Designing a nanobody against a DUF1844 protein

How does a binder grip a surface where greasy side chains sit among charged and polar ones? This site on a DUF1844 domain-containing protein from Alphaproteobacteria poses that problem: covering hydrocarbon is generally favourable, but polar groups stripped of water need new partners. All structures and binding outcomes here are computed, not measured.

Target sequence: MSPDSSNEPVDVRLTADEALVLFDLLSRWTEGADVARPTPEMFETSAEPIALVGLLSQLQKQLVAPFERDFAEQVDRARARLMASYGEDFQLGA

Starting nanobody: QVKLEESGGGSVQAGGSLRLSCAASGHTFSNYFMGWFRQVPGKEREGVARIITLSGVTWYADSVRDRFTISQDNAKNTVYLQMNSLKLEDTAIYYCTLGRPSRGSGEKYMAVWGQGTQVTVSS

Modelled complex:
């Protein structure tokens, strides 16, 4: 039986636009009860939302934009650039 | 409904220290901005310090960096502002605030405001 070393960290590269849009999305899912979020049935187990919170925590540690006065505008521009590149009708699984 | 209870203000001589406290009631400690703005009468409010409760990441205005420290105690739903090396310019009303990180940290996006705590620094 070999020791399991699969818990080493994994580095992931996101563009700035992807990071801002993910920060905004994951923040809205974690900020309170009055926002739309995935229902529990969309997850196989709680491990998935746990991993999403881990990603959000890492984004919080790396991004300065949420502290800047034009944050909302930065997020809007990031959304616009991604939609221009991939289409406004982009859907998961399509 | 989230409410913020502030304490710790008062008068102190320049060079002294004060510690402000802000306890939140009626909310969970998942993912919020908490922190302080301050206002000198007749001037605009300015952000002083913020913490994101999920990760513990902090931010400080340049005018207070290295003199003020924001921290949290999640068991008590409370944030603290340790204010050291106080200057006459730090005299203001200090407001504890709570907001949503998705809205950003600007004054107009804060969802909850405390009643305000006077801090007076004298020479």
């Amino acid at each position: 039986m070999s020791p399991d070393s699969s818990n080493e960290p994994v580095d992931v590269r996101l563009t700035a636009d992807e990071a801002l849009v993910l920060f905004d999305l994951l923040s809205r899912w974690t900020e309170g009860a009055d926002v739309a979020r995935p229902t529990p049935e969309m997850f196989e187990t709680s491990a998935e939302p746990i991993a999403l919170v881990g990603l959000l925590s890492q984004l919080q540690k790396q991004l300065v934009a949420p502290f800047e006065r034009d944050f909302a505008e930065q997020v809007d521009r990031a959304r616009a650039r991604l939609m221009a590149s991939y289409g406004e009708d982009f859907q998961l699984g399509a | 409904q989230v409410k913020l209870e502030e304490s710790g203000g008062g008068s102190v001589q320049a060079g002294g220290s004060l510690r402000l406290s802000c306890a939140a009631s009626g909310h969970t400690f998942s993912n919020y901005f908490m922190g302080w703005f301050r206002q000198v009468p007749g001037k605009e409010r300015e952000g002083v310090a913020r913490i994101i409760t999920l990760s513990g990441v902090t931010w400080y205005a340049d005018s207070v960096r290295d003199r003020f420290t924001i921290s949290q105690d999640n068991a008590k739903n409370t944030v603290y502002l340790q204010m050291n090396s106080l200057k006459l310019e730090d005299t203001a009303i200090y407001y504890c605030t709570l907001g949503r990180p998705s809205r950003g940290s600007g004054e107009k996006y804060m969802a909850v405001w405390g009643q305000g705590t006077q801090v007076t620094v004298s020479s």

Numbering is sequential along each chain and follows no antibody scheme. Mutations are always in the binder, and each variant is made from, and compared with, the running best, initially the starting nanobody.

What do glycine in place of Leu54 and leucine in place of Val57 do to the interaction?

Prediction: They loosen it greatly. In CDR2, Leu54 rests against target Val53, Leu56 and Gln60, and Val57 against target Lys61 and Phe67. The variant has no reliable bound structure. Glycine probably strips away useful hydrophobic cover, though the larger residue at 57 may also interfere.

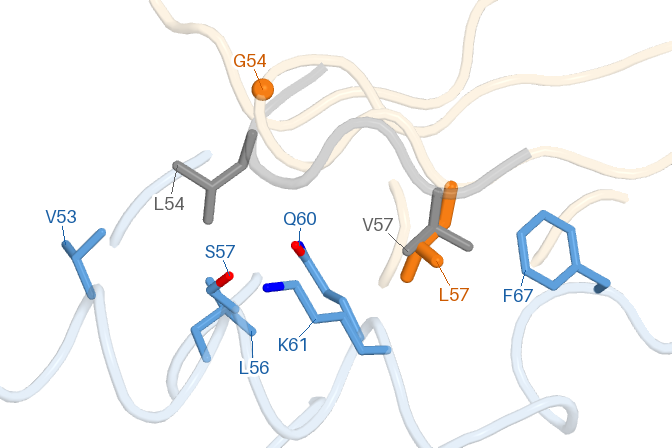
Glycine in place of Leu54 and leucine in place of Val57 (old side chains gray, new orange), with target Val53, Leu56, Gln60 and Phe67 in blue. Only one of the repeated predictions is pictured each time, with dashes for its possible hydrogen bonds; the description keeps to bonds found in a majority of the models.

Is complex formation favoured or disfavoured by valine in place of Trp59 and asparagine in place of Ser102?

Prediction: Strongly disfavoured. Trp59 in CDR2 lies against target Phe67, while Ser102 in CDR3 hydrogen-bonds to target Glu31 through backbone and side chain. The variant cannot be placed with confidence, and either mutation could be responsible.

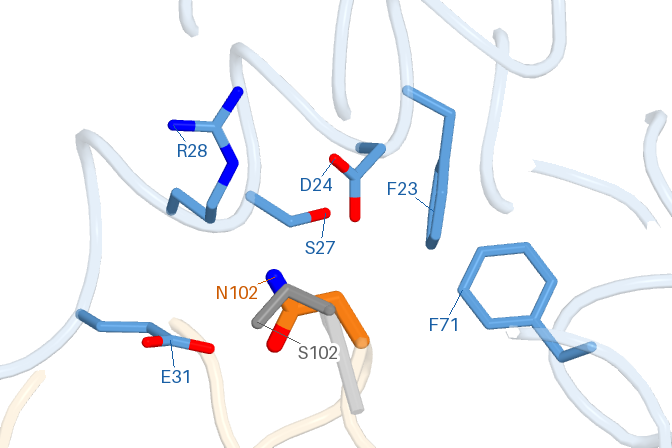
Asparagine in place of Ser102, with target Ser27, Arg28 and Glu31.

What happens to binding with isoleucine in place of Ser55 and methionine in place of Ser105?

Prediction: It gets much weaker. Ser55 in CDR2 hydrogen-bonds to target Gln60, and Ser105 in CDR3 to the backbone of target Pro66 and Phe67. No dependable complex emerges, plausibly because both replacements are bulkier and lack a hydroxyl.

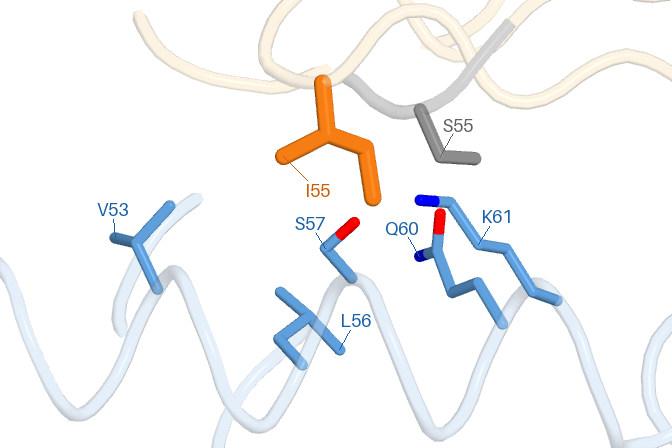
Isoleucine in place of Ser55, with target Ser57, Gln60 and Lys61.

Does the variant with tyrosine in place of Ser30 and threonine in place of Val57 hold on more tightly?

Prediction: Yes, and it becomes the running best. Ser30 in CDR1 has no stable contact, whereas tyrosine reaches target Thr30 and Val53, which may explain the gain. Thr57 keeps target Phe67 and trades Lys61 for Gln60. Elsewhere, binder Tyr32 loses its hydrogen bond to the target Glu31 backbone, and binder Pro101 leaves target Phe23.

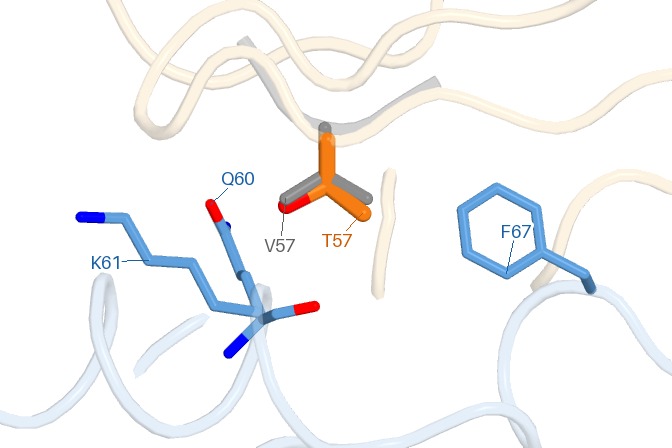
Threonine in place of Val57, with target Gln60, Lys61 and Phe67.

What do tyrosine in place of Trp59 and arginine in place of Pro101 do to the interaction?

Prediction: They loosen it sharply. Beforehand, Trp59 meets target Phe67 and Pro101 meets target Glu31; afterwards, the binding arrangement is uncertain. Arginine might seem suited to a glutamate, but losing proline may relax CDR3, and tyrosine offers a smaller ring system than tryptophan.

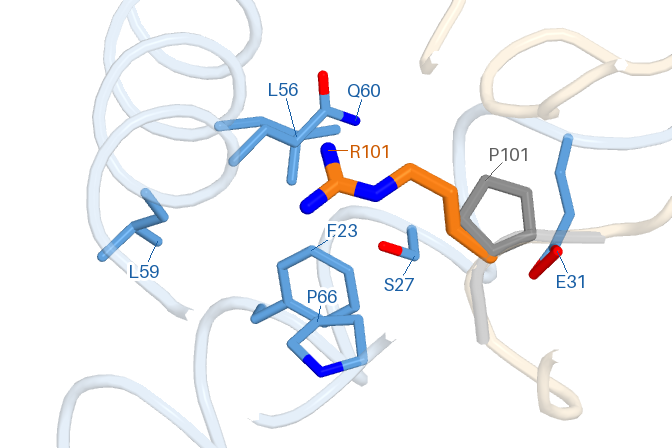
Arginine in place of Pro101, laid onto the earlier design's pose, with target Phe23, Ser27 and Glu31.

Do tyrosine in place of Phe29 and methionine in place of Phe33 favour or disfavour complex formation?

Prediction: Neither, so the running best stands. In CDR1, Tyr29 keeps target Glu31 and Gly32 but loses Ala33, while Met33 keeps target Phe67 but loses Pro66. Gains elsewhere may compensate: binder Thr57 reaches target Lys61, and binder Ser105 hydrogen-bonds to the target Phe67 backbone.

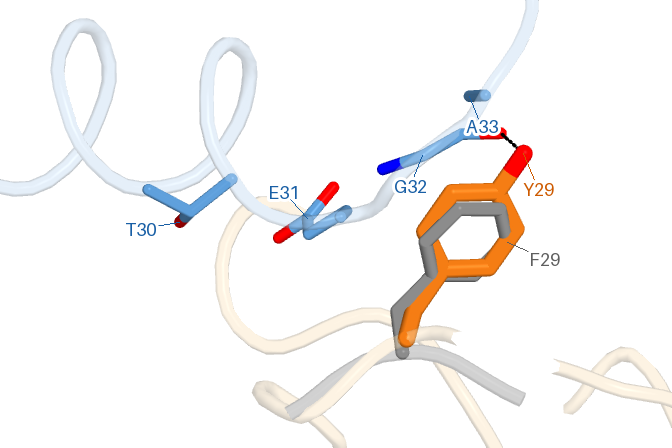
Tyrosine in place of Phe29, with target Glu31, Gly32 and Ala33.

How does binding respond to methionine in place of Phe33 and leucine in place of Ile52?

Prediction: It improves, and both mutations carry forward. Position 33 still touches target Pro66 and Phe67, and position 52 in CDR2 still touches target Gln60 and Phe67. Binder Ser105 gains packing against target Phe67 and a hydrogen bond to its backbone. The reshaped hydrophobic pair may fit better around that ring.

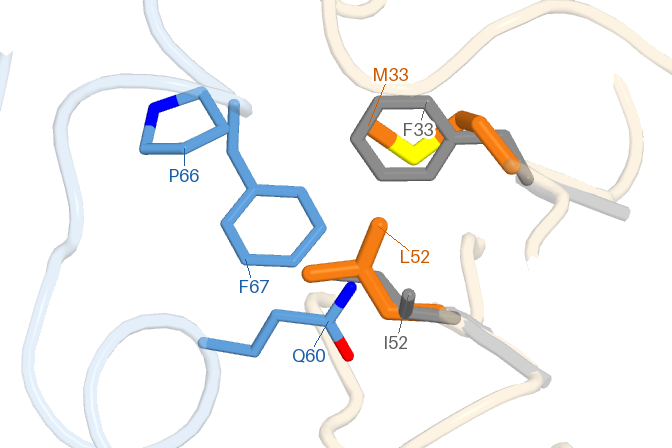
Leucine in place of Ile52 and methionine in place of Phe33, with target Gln60, Pro66 and Phe67.

Is the grip tighter with lysine in place of Leu54 and aspartate in place of Tyr109?

Prediction: No, it is far looser. Leu54 spans target Val53, Leu56, Ser57 and Gln60; lysine retains only Val53, suggesting that charge suits this partly greasy patch poorly. Asp109 in CDR3 gives up tyrosine's glancing contact with target Ala72. Binder Phe29, Tyr30 and Ser105 also lose contacts.

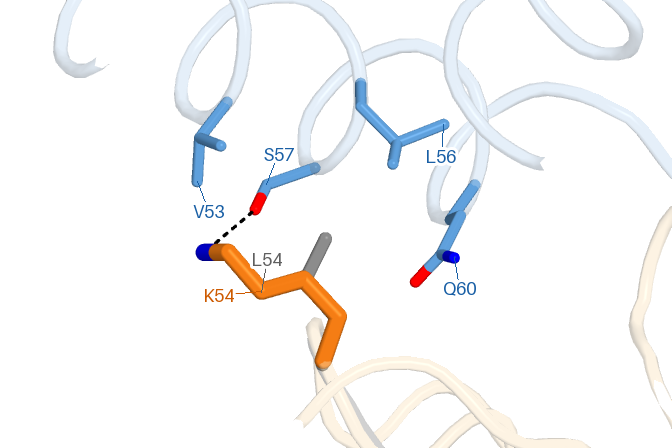
Lysine in place of Leu54, with target Val53, Leu56, Ser57 and Gln60.

What do serine in place of Tyr32 and aspartate in place of Tyr109 do to the interaction?

Prediction: They tighten it, giving a new running best. The tyrosines only graze target Glu31 and Ala72, respectively, and neither replacement makes a lasting contact. Binder Met33 leaves target Pro66, and binder Ser105 loses its backbone-to-backbone bond there. The contacts do not explain the gain, but it points to Lys54 as the previous variant's likelier problem.

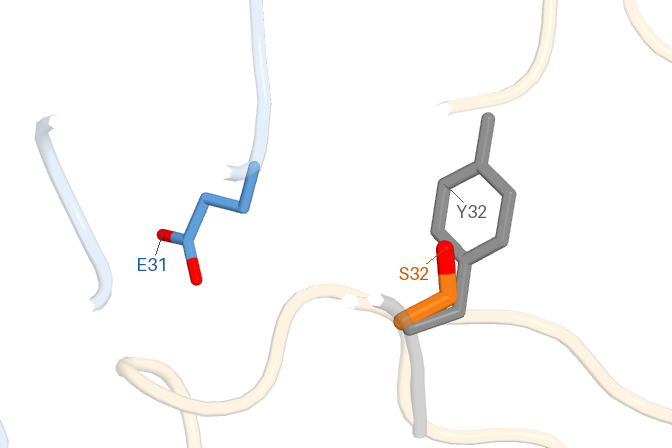
Serine in place of Tyr32, with target Glu31.

Is the complex favoured or disfavoured by methionine in place of Phe29 and valine in place of Trp59?

Prediction: Disfavoured. Phe29 lies along the target loop of Glu31, Gly32 and Ala33, which methionine fails to engage. Val59 still touches target Phe67, and binder Thr57 gains a hydrogen bond to the target Gln60 backbone. Lost loop packing is a plausible cause, though the smaller valine may contribute.

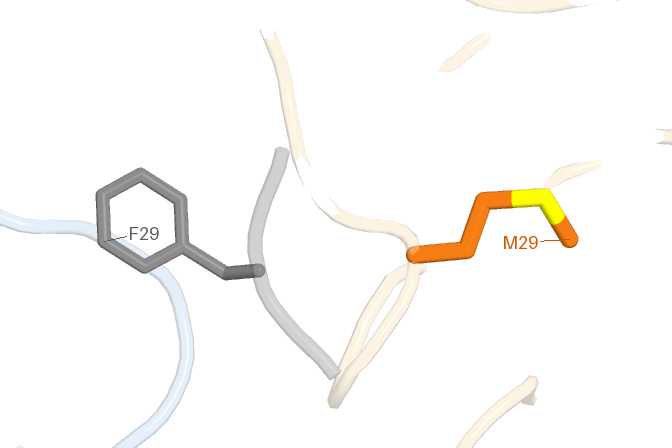
Methionine in place of Phe29, with the old binder laid onto the new pose and no target residue near enough to draw.

What happens to binding with glutamate in place of Asn31 and aspartate in place of Ser55?

Prediction: It weakens greatly. Asn31 in CDR1 hydrogen-bonds to target Thr30 and Gln60, and Ser55 bonds to the same glutamine. The variant finds no convincing placement, perhaps because burying carboxylates is costly and neither can donate a hydrogen bond.

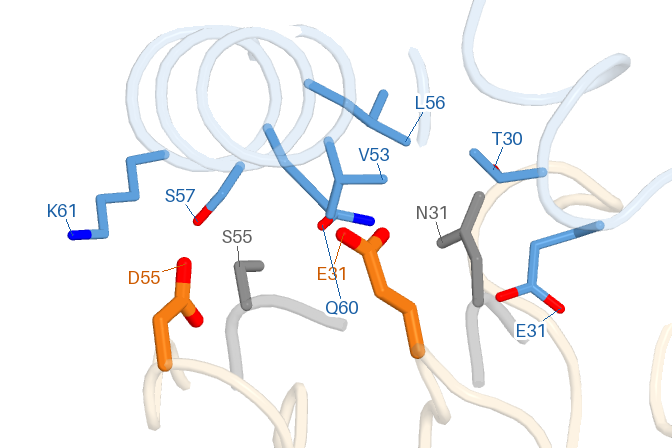
Glutamate in place of Asn31 and aspartate in place of Ser55, with target Thr30, Gln60 and Lys61.

Does the nanobody hold on more tightly with isoleucine in place of Leu52 and glutamine in place of Arg103?

Prediction: No, its grip loosens. Position 52 keeps target Gln60 and Phe67, position 103 in CDR3 still just brushes target Phe71, and binder Thr57 gains a hydrogen bond to the target Gln60 backbone. These contacts leave the decline unexplained; altered branching or lost positive charge could matter.

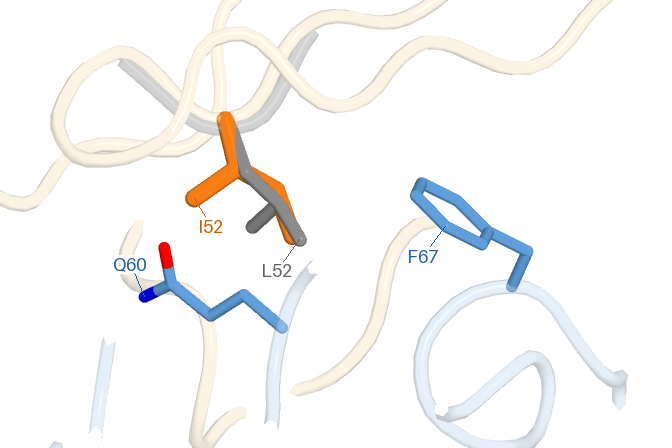
Isoleucine in place of Leu52, with target Gln60 and Phe67.

How do leucine in place of Asn31 and phenylalanine in place of Ser102 affect the interaction?

Prediction: They loosen it severely. Leu31 touches target Thr30 but forfeits the hydrogen bonds to it and Gln60. Phe102 exchanges hydrogen bonding with target Glu31 for packing against Ser27, Arg28 and Glu31, and binder Phe29 leaves the target loop. Added hydrocarbon apparently cannot replace the polar contacts.

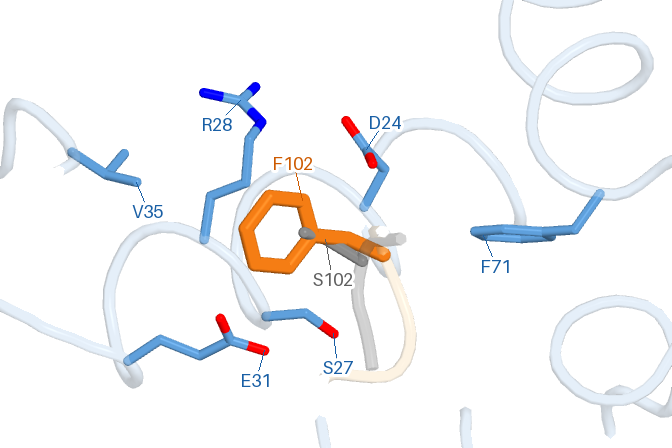
Phenylalanine in place of Ser102, with target Ser27, Arg28 and Glu31.

Is complex formation favoured by proline in place of Leu54 and histidine in place of Arg103?

Prediction: No, it is heavily disfavoured. Proline loses target Leu56 and only skims Val53, Ser57 and Gln60, probably the main cost. His103 drops a faint contact with target Phe71, and binder Ser105 loses its bond to the target Pro66 backbone. New hydrogen bonds from binder Thr53 and Thr57 to target Gln60 do not compensate.

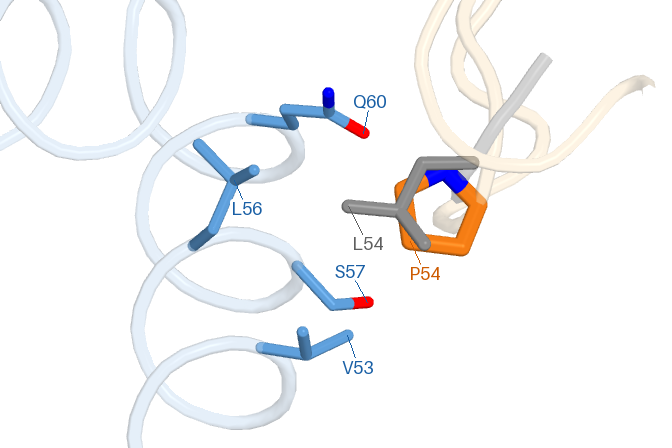
Proline in place of Leu54, with target Val53, Leu56, Ser57 and Gln60.

What becomes of binding with valine in place of both Asn31 and Leu52?

Prediction: It gets far weaker. Val31 stays against target Thr30 without asparagine's hydrogen bonds, and the shorter Val52 keeps target Gln60 but misses Phe67. Binder Phe29, Tyr30 and Ser105 also shed contacts. Both lost polarity and lost reach may count.

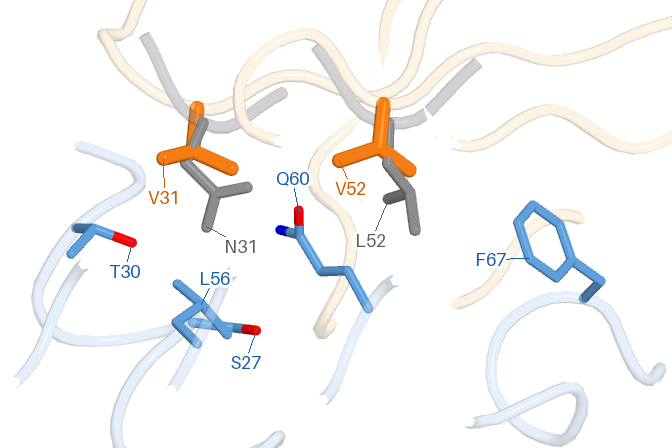
Valine in place of Asn31 and of Leu52, with target Thr30, Gln60 and Phe67.

Is the target held more tightly with serine in place of Tyr30 and leucine in place of Pro101?

Prediction: No, much more loosely. Serine abandons target Thr30 and Val53. Leu101 keeps target Phe23, adds Ser27, and swaps packing on Glu31 for a hydrogen bond from its own backbone. Binder Phe29 also leaves the target loop, suggesting that CDR1 is less well seated.

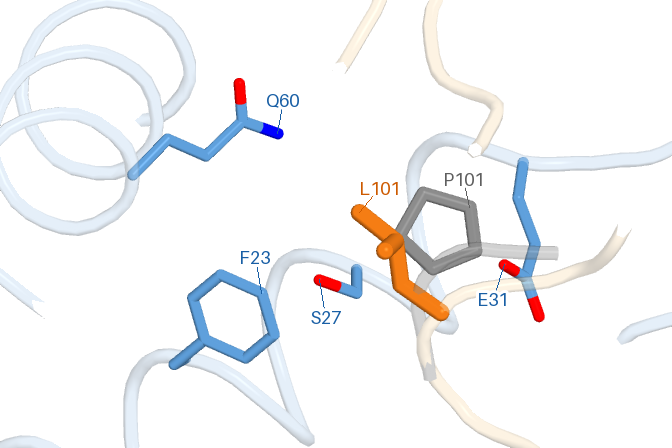
Leucine in place of Pro101, with target Phe23, Ser27 and Glu31.

Which design is best overall?

It carries Tyr30, Ser32, Met33, Leu52, Thr57 and Asp109. Its interface is confidently modelled, and it is predicted to bind far better than the starting nanobody.

Final sequence: QVKLEESGGGSVQAGGSLRLSCAASGHTFYNSMMGWFRQVPGKEREGVARILTLSGTTWYADSVRDRFTISQDNAKNTVYLQMNSLKLEDTAIYYCTLGRPSRGSGEKDMAVWGQGTQVTVSS

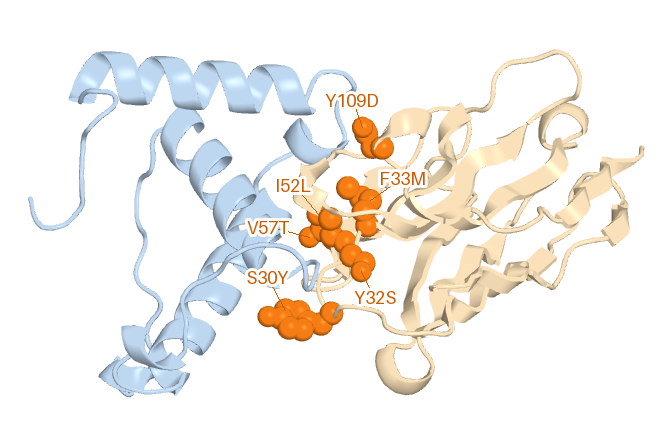
The final complex, with the target pale blue, the binder pale orange and side chains that differ from the start as orange spheres.

What does this target want from a binder?

The predictions favour hydrophobic cover around neutral hydrogen-bonding side chains, although paired mutations make individual roles inferences. Binder Leu54 covers the helical patch at target Val53 and Leu56. Binder Met33, Leu52 and Trp59, joined by Arg50 and Thr57, surround target Phe67. Aromatic rings at binder positions 29 and 30 engage the target from Thr30 to Ala33.

Among polar contacts, the predictions favour keeping binder Asn31 and Ser55 at target Gln60, binder Ser102 at target Glu31, and binder Ser105 at the backbone of target Pro66 and Phe67. Binder Pro101 rests on target Phe23 and Glu31, while binder Arg100, never varied, forms a salt bridge with target Asp34. The predictions argue against glycine, proline or lysine at binder position 54, against replacing Trp59 or Pro101 with the residues tried, and against trading those small polar side chains for bulk or negative charge.